# Antibody Fv variants against a bacterial ferredoxin

Target, bacterial ferredoxin: MSHHLTEAVKACITACDECATECGNCFTHMVGKESSNDCPACCIECAAMCRMCADAMARNSPFQKEICALCAKICDWCAEQCDAHDMDHCKRCAEACRRCAEACRSMGG

Starting Fv, numbered sequentially along each chain: VH: QVQLVQSGAEVKKPGASVKVSCKASGYTFTKLNIHWVRQAPGQGLEWMGRINPDSGYAKYAPRLQDRVTMTRDTSTSTVYMELSSLRSEDTAVYYCASFGDFGDYWGQGTTVTVSS VL: DVVMTQSPLSLPVTLGQPASISCKSSQSLVNREGYSSLNWFQQRPGQSPRRLIYQVSNLEPGVPDRFSGSGSGTDFTLKISRVEAEDVGVYYCLQTKNSPYLFGQGTRLEIK

The predicted pose of the binder on its target:
Amino acid sequence: MSHHLTEAVKACITACDECATECGNCFTHMVGKESSNDCPACCIECAAMCRMCADAMARNSPFQKEICALCAKICDWCAEQCDAHDMDHCKRCAEACRRCAEACRSMGG
Amino acid sequence: QVQLVQSGAEVKKPGASVKVSCKASGYTFTKLNIHWVRQAPGQGLEWMGRINPDSGYAKYAPRLQDRVTMTRDTSTSTVYMELSSLRSEDTAVYYCASFGDFGDYWGQGTTVTVSS
Amino acid sequence: DVVMTQSPLSLPVTLGQPASISCKSSQSLVNREGYSSLNWFQQRPGQSPRRLIYQVSNLEPGVPDRFSGSGSGTDFTLKISRVEAEDVGVYYCLQTKNSPYLFGQGTRLEIK
Repeated sequence: MSHHLTEAVKACITACDECATECGNCFTHMVGKESSNDCPACCIECAAMCRMCADAMARNSPFQKEICALCAKICDWCAEQCDAHDMDHCKRCAEACRRCAEACRSMGG
Repeated sequence: QVQLVQSGAEVKKPGASVKVSCKASGYTFTKLNIHWVRQAPGQGLEWMGRINPDSGYAKYAPRLQDRVTMTRDTSTSTVYMELSSLRSEDTAVYYCASFGDFGDYWGQGTTVTVSS
Repeated sequence: DVVMTQSPLSLPVTLGQPASISCKSSQSLVNREGYSSLNWFQQRPGQSPRRLIYQVSNLEPGVPDRFSGSGSGTDFTLKISRVEAEDVGVYYCLQTKNSPYLFGQGTRLEIK
């Protein structure tokens, strides 16, 4: 009998937590500034979603598949918005969002 | 002073590939995203894609994504744009540029001529 | 895809007179904070393009203040208060909210 918190699930939870952290940092540096796109607003959506997704996986939620699918979609959007910026915090956020989206796709299909 | 210096003009046959270089200087190479923009004779500007030189991640225009590859070499502070399966419609001046959060900088342009 | 449509495509202007160029996007460029991601570029004959204005109305350093930008949403305008000989060239709008980034067709400004 295998347990739910496999190495793959743990890696996805870690990716979500890192993404939420980088999104929070990006939001803080961007708030109150003019932005050419949806950064930093996308970072708020993404951080909240990533926290929810990590929690759902940790609980072995019966809805984790749908939550991870939505998380991947939101992370893809946030990565695109942040990667368009040259600032270090935006680039770090975009990279974390890409990693998280890829991990979540493998969990939610 | 920020400079983007591109490789010289190219003449190619249909079906070949071309690889244009863009050497950056005057700033920390990984700081600025680099866009590629082309302009066919007598025509307007067409965005081809961008590359993040820090990660190497590139985003391409959907019209070109099957034929374009953007790469970089951090040791030489150079980005590259490679376009394959060339057609006569690819005859254009190709520019590398940065027009993001930290200013506006353009290469001098590279003329690529595709003819049989 | 967000299509950018410029008018006019050809703009003959008398030296010292004002000029106005319109750019319309097929979709709203307003972000969640209310800013619009519209840029203006100039290309003088034989030269690389350069950005004049970013985010609707912000002038690049070194751009003369006779240039101004305005608009929001889908309708944007570039104005030159007093056209000078050095302003001859082609002007492009570009949205940078979402890729692919599509330039307008260009407006050729000429001195008549």

None of these antibodies has been made or assayed; all structures and binding effects are predictions.

## Variant 1

Heavy D101S + light R32F + light Y101H scores far below the starting template. No reliable pose emerges. In the template, heavy Asp101 hydrogen-bonds to target His85 and the Asp86 backbone, light Arg32 pairs with target Glu45, and light Tyr101 only grazes target Ala84. Losing the polar anchors may explain the drop.

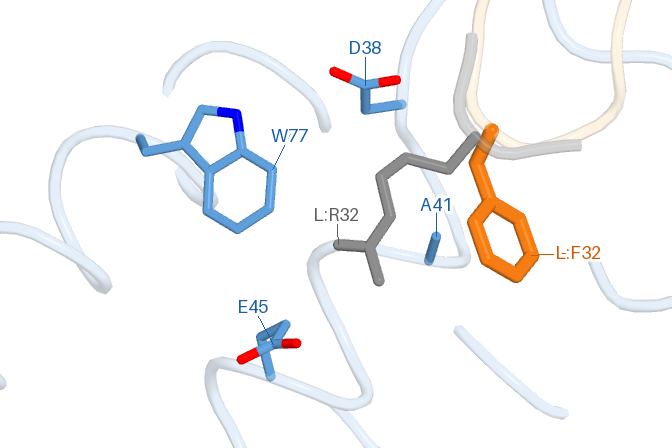
Light R32F near target Asp38, Ala41, Glu45 and Trp77, with the old side chain gray, the new one orange and the target blue. Here and below, any dashes link polar atoms that lie close in one sampled model; a bond that most other predictions lack is treated as absent in the text.

## Variant 2

Light N31S + T96S scores above the template and replaces it. Light Ser31 keeps the backbone hydrogen bond to target Asn37 but loses the one to Ser35, and light Ser96 makes no steady contact. Light Glu33 gains contacts with target Cys39 and Ala41, so the benefit may be indirect.

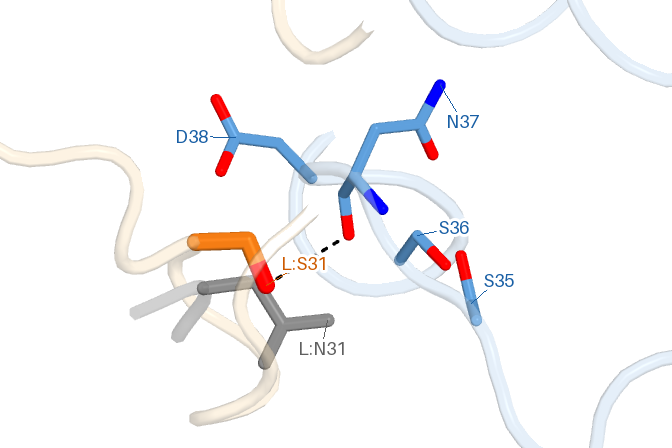
Light N31S beside target Ser35 through Asp38.

## Variant 3

Heavy K59R + light N58R scores level with the template, which stays. Heavy 59 gives up its salt bridge to target Glu80 for simple packing, while light Arg58 gains one to target Glu34. The two effects may cancel.

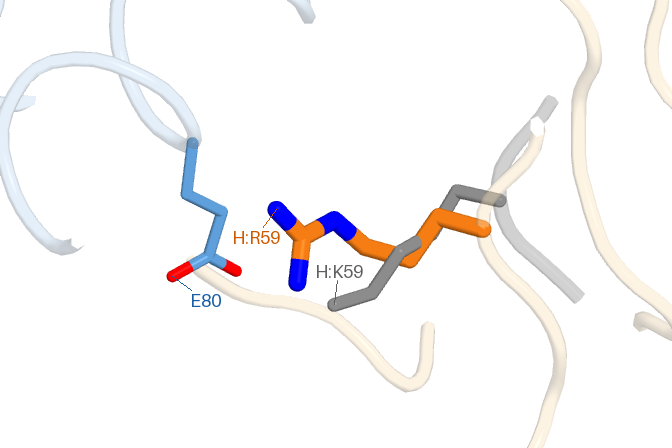
Heavy K59R beside target Glu80.

## Variant 4

Heavy L32K + D101L is expected to be a weaker binder than the template. Heavy 32 rests against target Asp86 either way. Leucine at heavy 101 cannot hydrogen-bond through its side chain, and the contacts with target His85, Asp86 and Met87 disappear, the likelier cost.

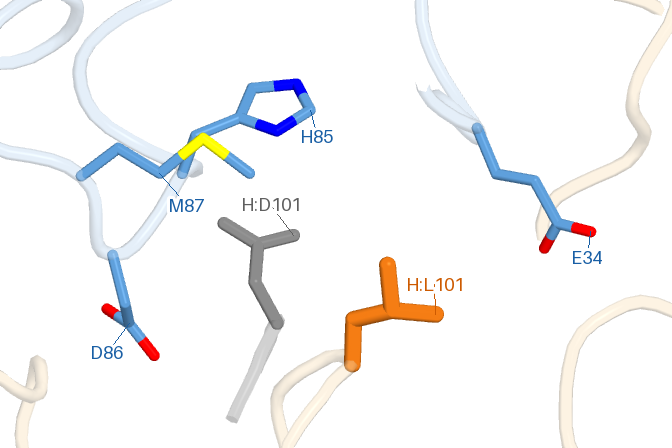
Heavy D101L with target Glu34, His85, Asp86 and Met87.

## Variant 5

Heavy R50V + light S31Y scores below the template. Valine forfeits heavy Arg50's salt bridges to target Glu80 and Asp83, though heavy Lys59 picks up the latter. Light Tyr31 reaches target Trp77 but loses the Asn37 backbone bond, and light Arg32 leaves target Asp38. Either swap could be responsible.

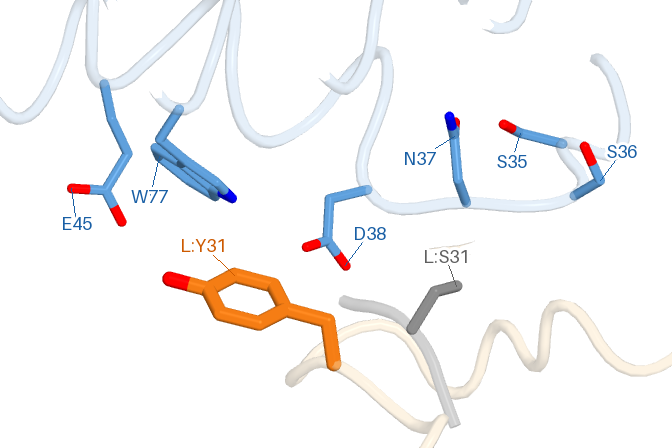
Light S31Y with target Ser35 through Asp38, Glu45 and Trp77.

## Variant 6

With heavy T30D + N33K, the expected binding is weaker. Heavy 30 keeps its backbone bond to target Lys91, and heavy Lys33 adds a salt bridge to target Asp86. However, heavy Arg50, Asn52 and Tyr57 each lose packing, suggesting that the long lysine disturbs its neighbors.

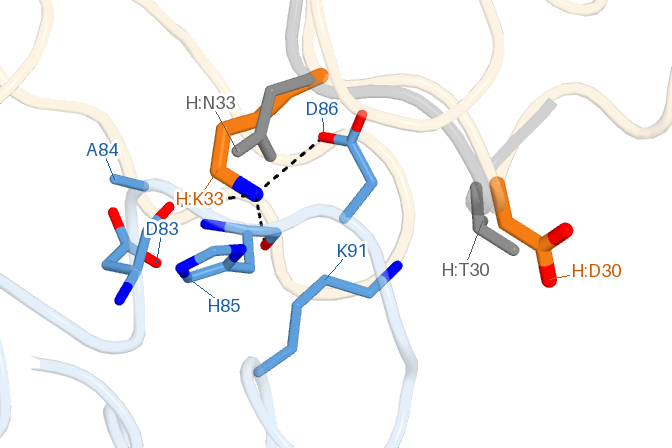
Heavy N33K + T30D with target Asp83 through Asp86 and Lys91.

## Variant 7

Heavy Y57N + light S31Y + light Y101R scores far below the template. The model finds no dependable pose. The swaps remove the heavy Tyr57 ring that lay against target Asp83 and Arg98, add bulk at light 31 and put a charge near target Ala84; their effects cannot be separated.

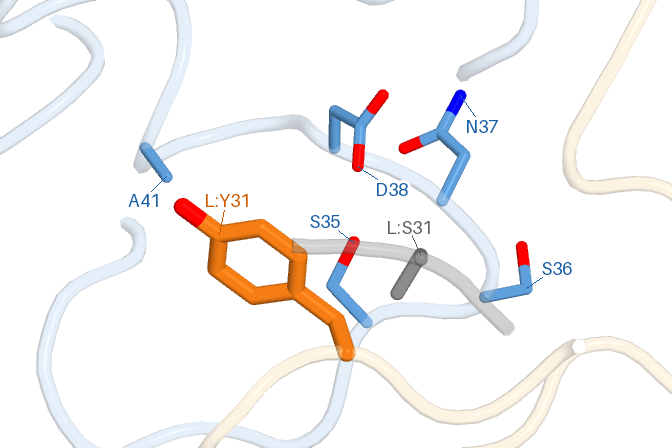
Light S31Y near target Ser35 through Asp38 and Ala41.

## Variant 8

For light R32F + Y35F, the score falls below the template's. Light Phe35 packs on target Glu34 and Ser35 just as tyrosine did. Light Phe32 gains contact with target Trp77 but surrenders the Glu45 salt bridge, apparently a poor trade.

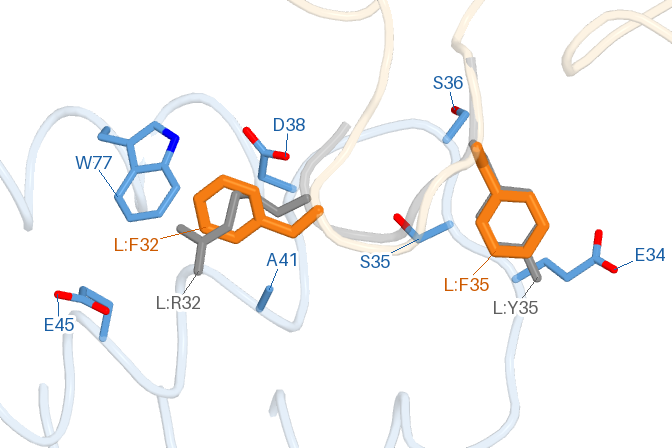
Light R32F + Y35F with target Glu34, Asp38, Glu45 and Trp77.

## Variant 9

Heavy R50S + light S31R is expected to be a much weaker binder. Its placement is too uncertain to read. Serine cannot replace heavy Arg50's pairing with target Glu80 and Asp83, and arginine may be too large where light Ser31 met the target backbone.

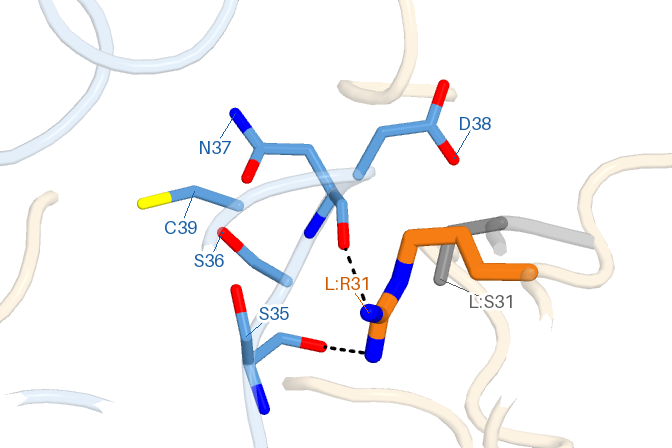
Light S31R near target Ser35 through Cys39.

## Variant 10

Heavy N52T + light R32Y + light S37V scores far below the template. Heavy 52 and light 37 retain their packing on target Lys91 and Ser36, respectively. Light Tyr32 loses the salt bridge to target Glu45, and heavy Arg50 loses its bridge to target Asp83; both losses plausibly contribute.

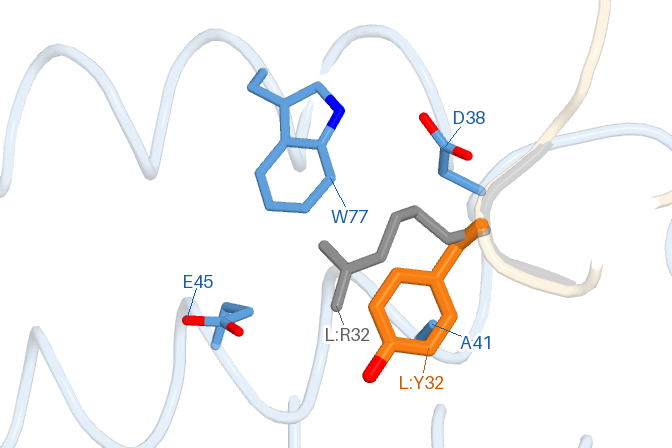
Light R32Y with target Asp38, Ala41, Glu45 and Trp77.

## Variant 11

Heavy D101K + light S37I + light Q55V is expected to bind far more weakly. No convincing complex forms. Lysine might seem suited to nearby target Asp86, but it replaces the carboxylate that bonded to His85 and the Asp86 backbone. The light swaps also put hydrophobic groups beside the polar target loop around Ser36.

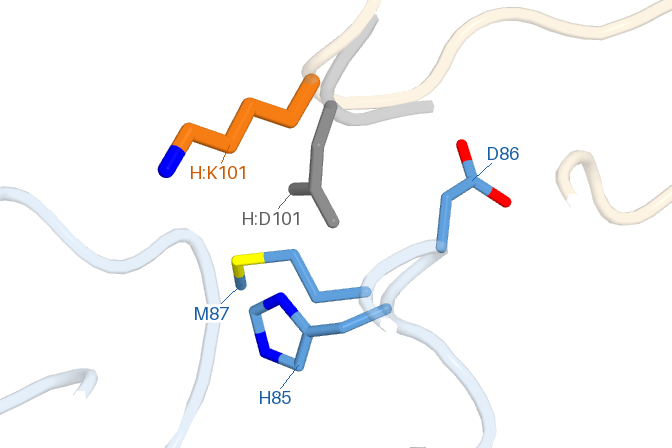
Heavy D101K near target His85, Asp86 and Met87.

## Variant 12

Heavy G100W + light Q55Y scores below the template. Both original residues only brushed the target. Now heavy Trp100 packs on target Ala84, and light Tyr55 covers target Glu34 through Ser36 with a backbone hydrogen bond. These added contacts do not explain the decline.

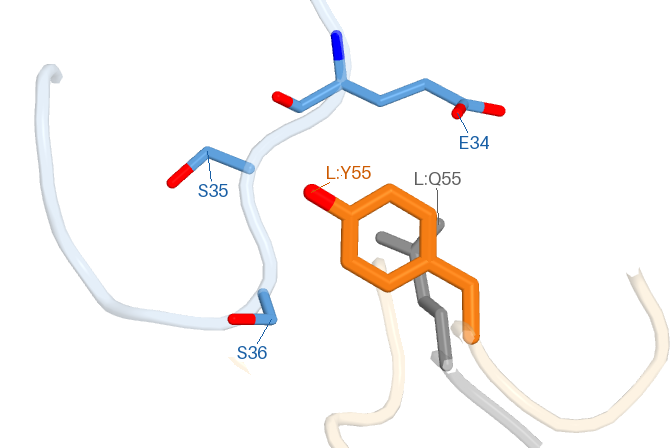
Light Q55Y beside target Glu34, Ser35 and Ser36.

## Variant 13

With heavy N33S + heavy P53V + light S37N, the score lands far below the template's. Heavy 53 stays out of steady contact, and light Asn37 gains a hydrogen bond to target Ser36. Heavy Ser33 loses asparagine's bonds to target Asp83 and Asp86, perhaps because it is too short.

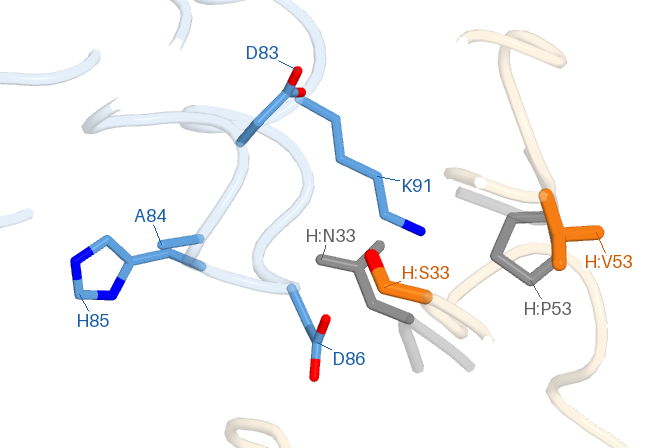
Heavy N33S + P53V with target Asp83 through Asp86 and Lys91.

## Variant 14

Heavy D54K + light S31N + light E33N is expected to be a stronger binder and becomes the template. Heavy 54, previously without steady contact, forms a salt bridge with target Asp88. Light Asn31 returns, restoring its bond to the target Ser35 backbone. Light Asn33 bonds to the backbone of target Asn37, Asp38, Cys39 and Ala41; unlike glutamate, its amide can both donate and accept hydrogen bonds. Together these seem to outweigh heavy Arg50's lost bridge to target Asp83.

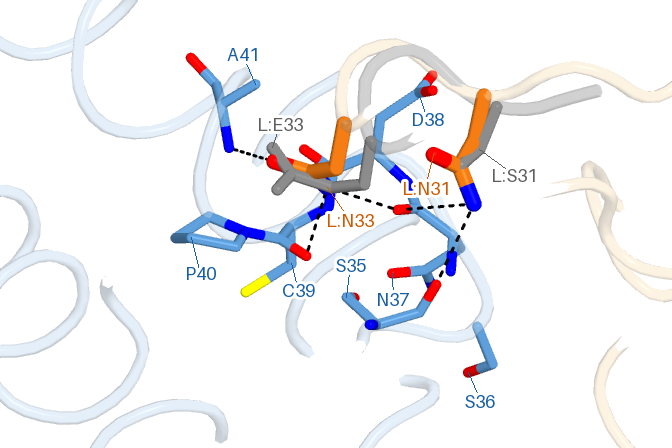
Light E33N + S31N along target Ser35 through Ala41.

## Variant 15

Light N31Y + Q55Y scores far below the new template. Light Tyr31 trades backbone bonds to target Ser35 and Asn37 for one to Ser36, and light Tyr55 loses the bond to target Glu34. Light Arg32 and Asn33 both let go of target Asp38, suggesting that the rings disrupt the loop's fit.

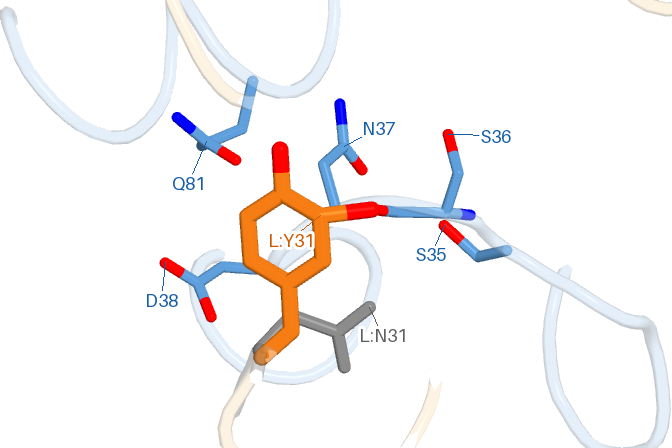
Light N31Y with target Ser35 through Asp38 and Gln81.

## Variant 16

Expected binding is much weaker for heavy N52T + light R32Y + light S37T. Heavy Thr52 preserves the contacts with target Asp83 and Lys91, while light Thr37 loses a backbone bond to target Ser36. Light Tyr32 hydrogen-bonds to target Glu45, but a neutral hydroxyl may be a poor substitute for arginine's charge.

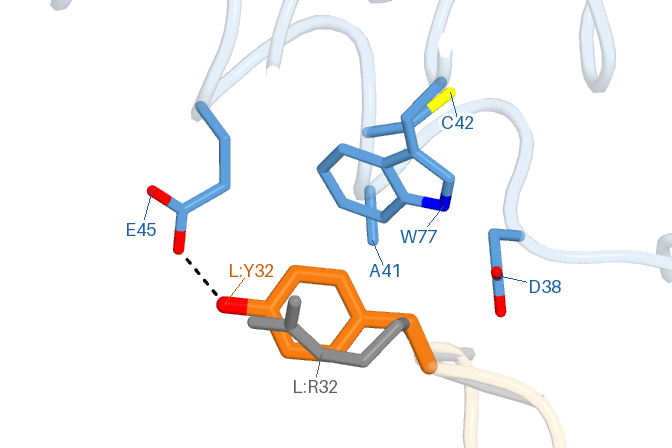
Light R32Y with target Asp38, Ala41, Cys42, Glu45 and Trp77.

## Variant 17

Heavy D101E + light P100Q scores above the template and takes its place. Heavy Glu101 keeps the bonds to target His85 and the Asp86 backbone, despite the like charge nearby. Heavy Arg50 regains its bridge to target Asp83, and heavy Asn33 adds a backbone bond to target Ala84. Light 100 has no steady contact before or after, so either swap may be helping the loops settle.

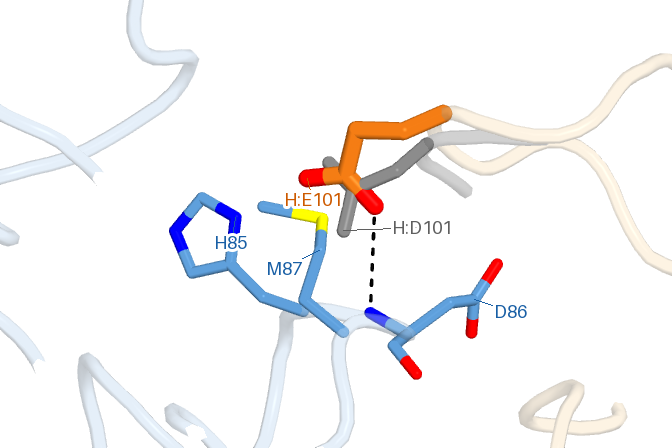
Heavy D101E with target His85, Asp86 and Met87.

## Variant 18

Heavy R50M + light N31I + light Q55G scores below the template, which is kept. Each swap removes a polar link: heavy 50 to target Asp83, light 31 to the backbone of target Ser35 and Asn37, and light 55 to target Glu34. The losses probably add up.

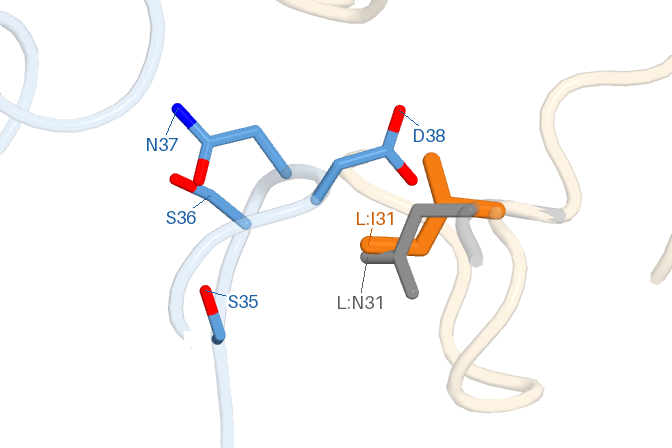
Light N31I beside target Ser35 through Asp38.

## Final design

Variant 17 is the best overall and is expected to be a much stronger binder than the start, with a confidently modelled interface. It carries heavy D54K + D101E and light E33N + T96S + P100Q.

Final sequence: VH: QVQLVQSGAEVKKPGASVKVSCKASGYTFTKLNIHWVRQAPGQGLEWMGRINPKSGYAKYAPRLQDRVTMTRDTSTSTVYMELSSLRSEDTAVYYCASFGEFGDYWGQGTTVTVSS VL: DVVMTQSPLSLPVTLGQPASISCKSSQSLVNRNGYSSLNWFQQRPGQSPRRLIYQVSNLEPGVPDRFSGSGSGTDFTLKISRVEAEDVGVYYCLQSKNSQYLFGQGTRLEIK

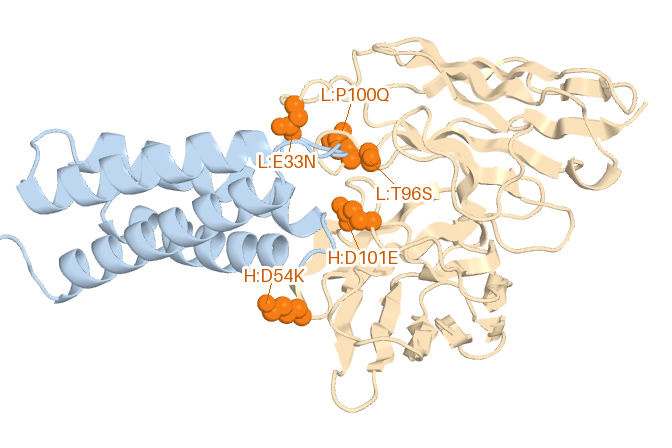
The final complex, target pale blue and binder pale orange, with side chains that differ from the start as orange spheres.

## What this target wants

The predictions favor positive side chains facing the target's acids: heavy Arg50 at Asp83, heavy Lys54 at Asp88, heavy Lys59 at Glu80 and light Arg32 at Glu45. Heavy 101 is the exception, where a carboxylate is favored for bonding to target His85 and the Asp86 backbone. Beside it, heavy Phe102 packs on target Met87, while heavy Tyr57 rests on target Arg98.

Exposed target backbone appears to suit compact polar residues: asparagine at heavy 33 for target Asp83 and Ala84, and asparagine or serine at light 31, asparagine at light 33 and serine at light 37 for the target's Ser35 to Ala41 stretch. Light Gln55 adds a bond to target Glu34.

The predictions disfavor rings at light 31, 32 and 55, loss of the charge at heavy 50 or 101, and hydrophobic replacements for hydrogen-bonding residues. Because every swap is tried in company, these preferences remain inferences from combinations.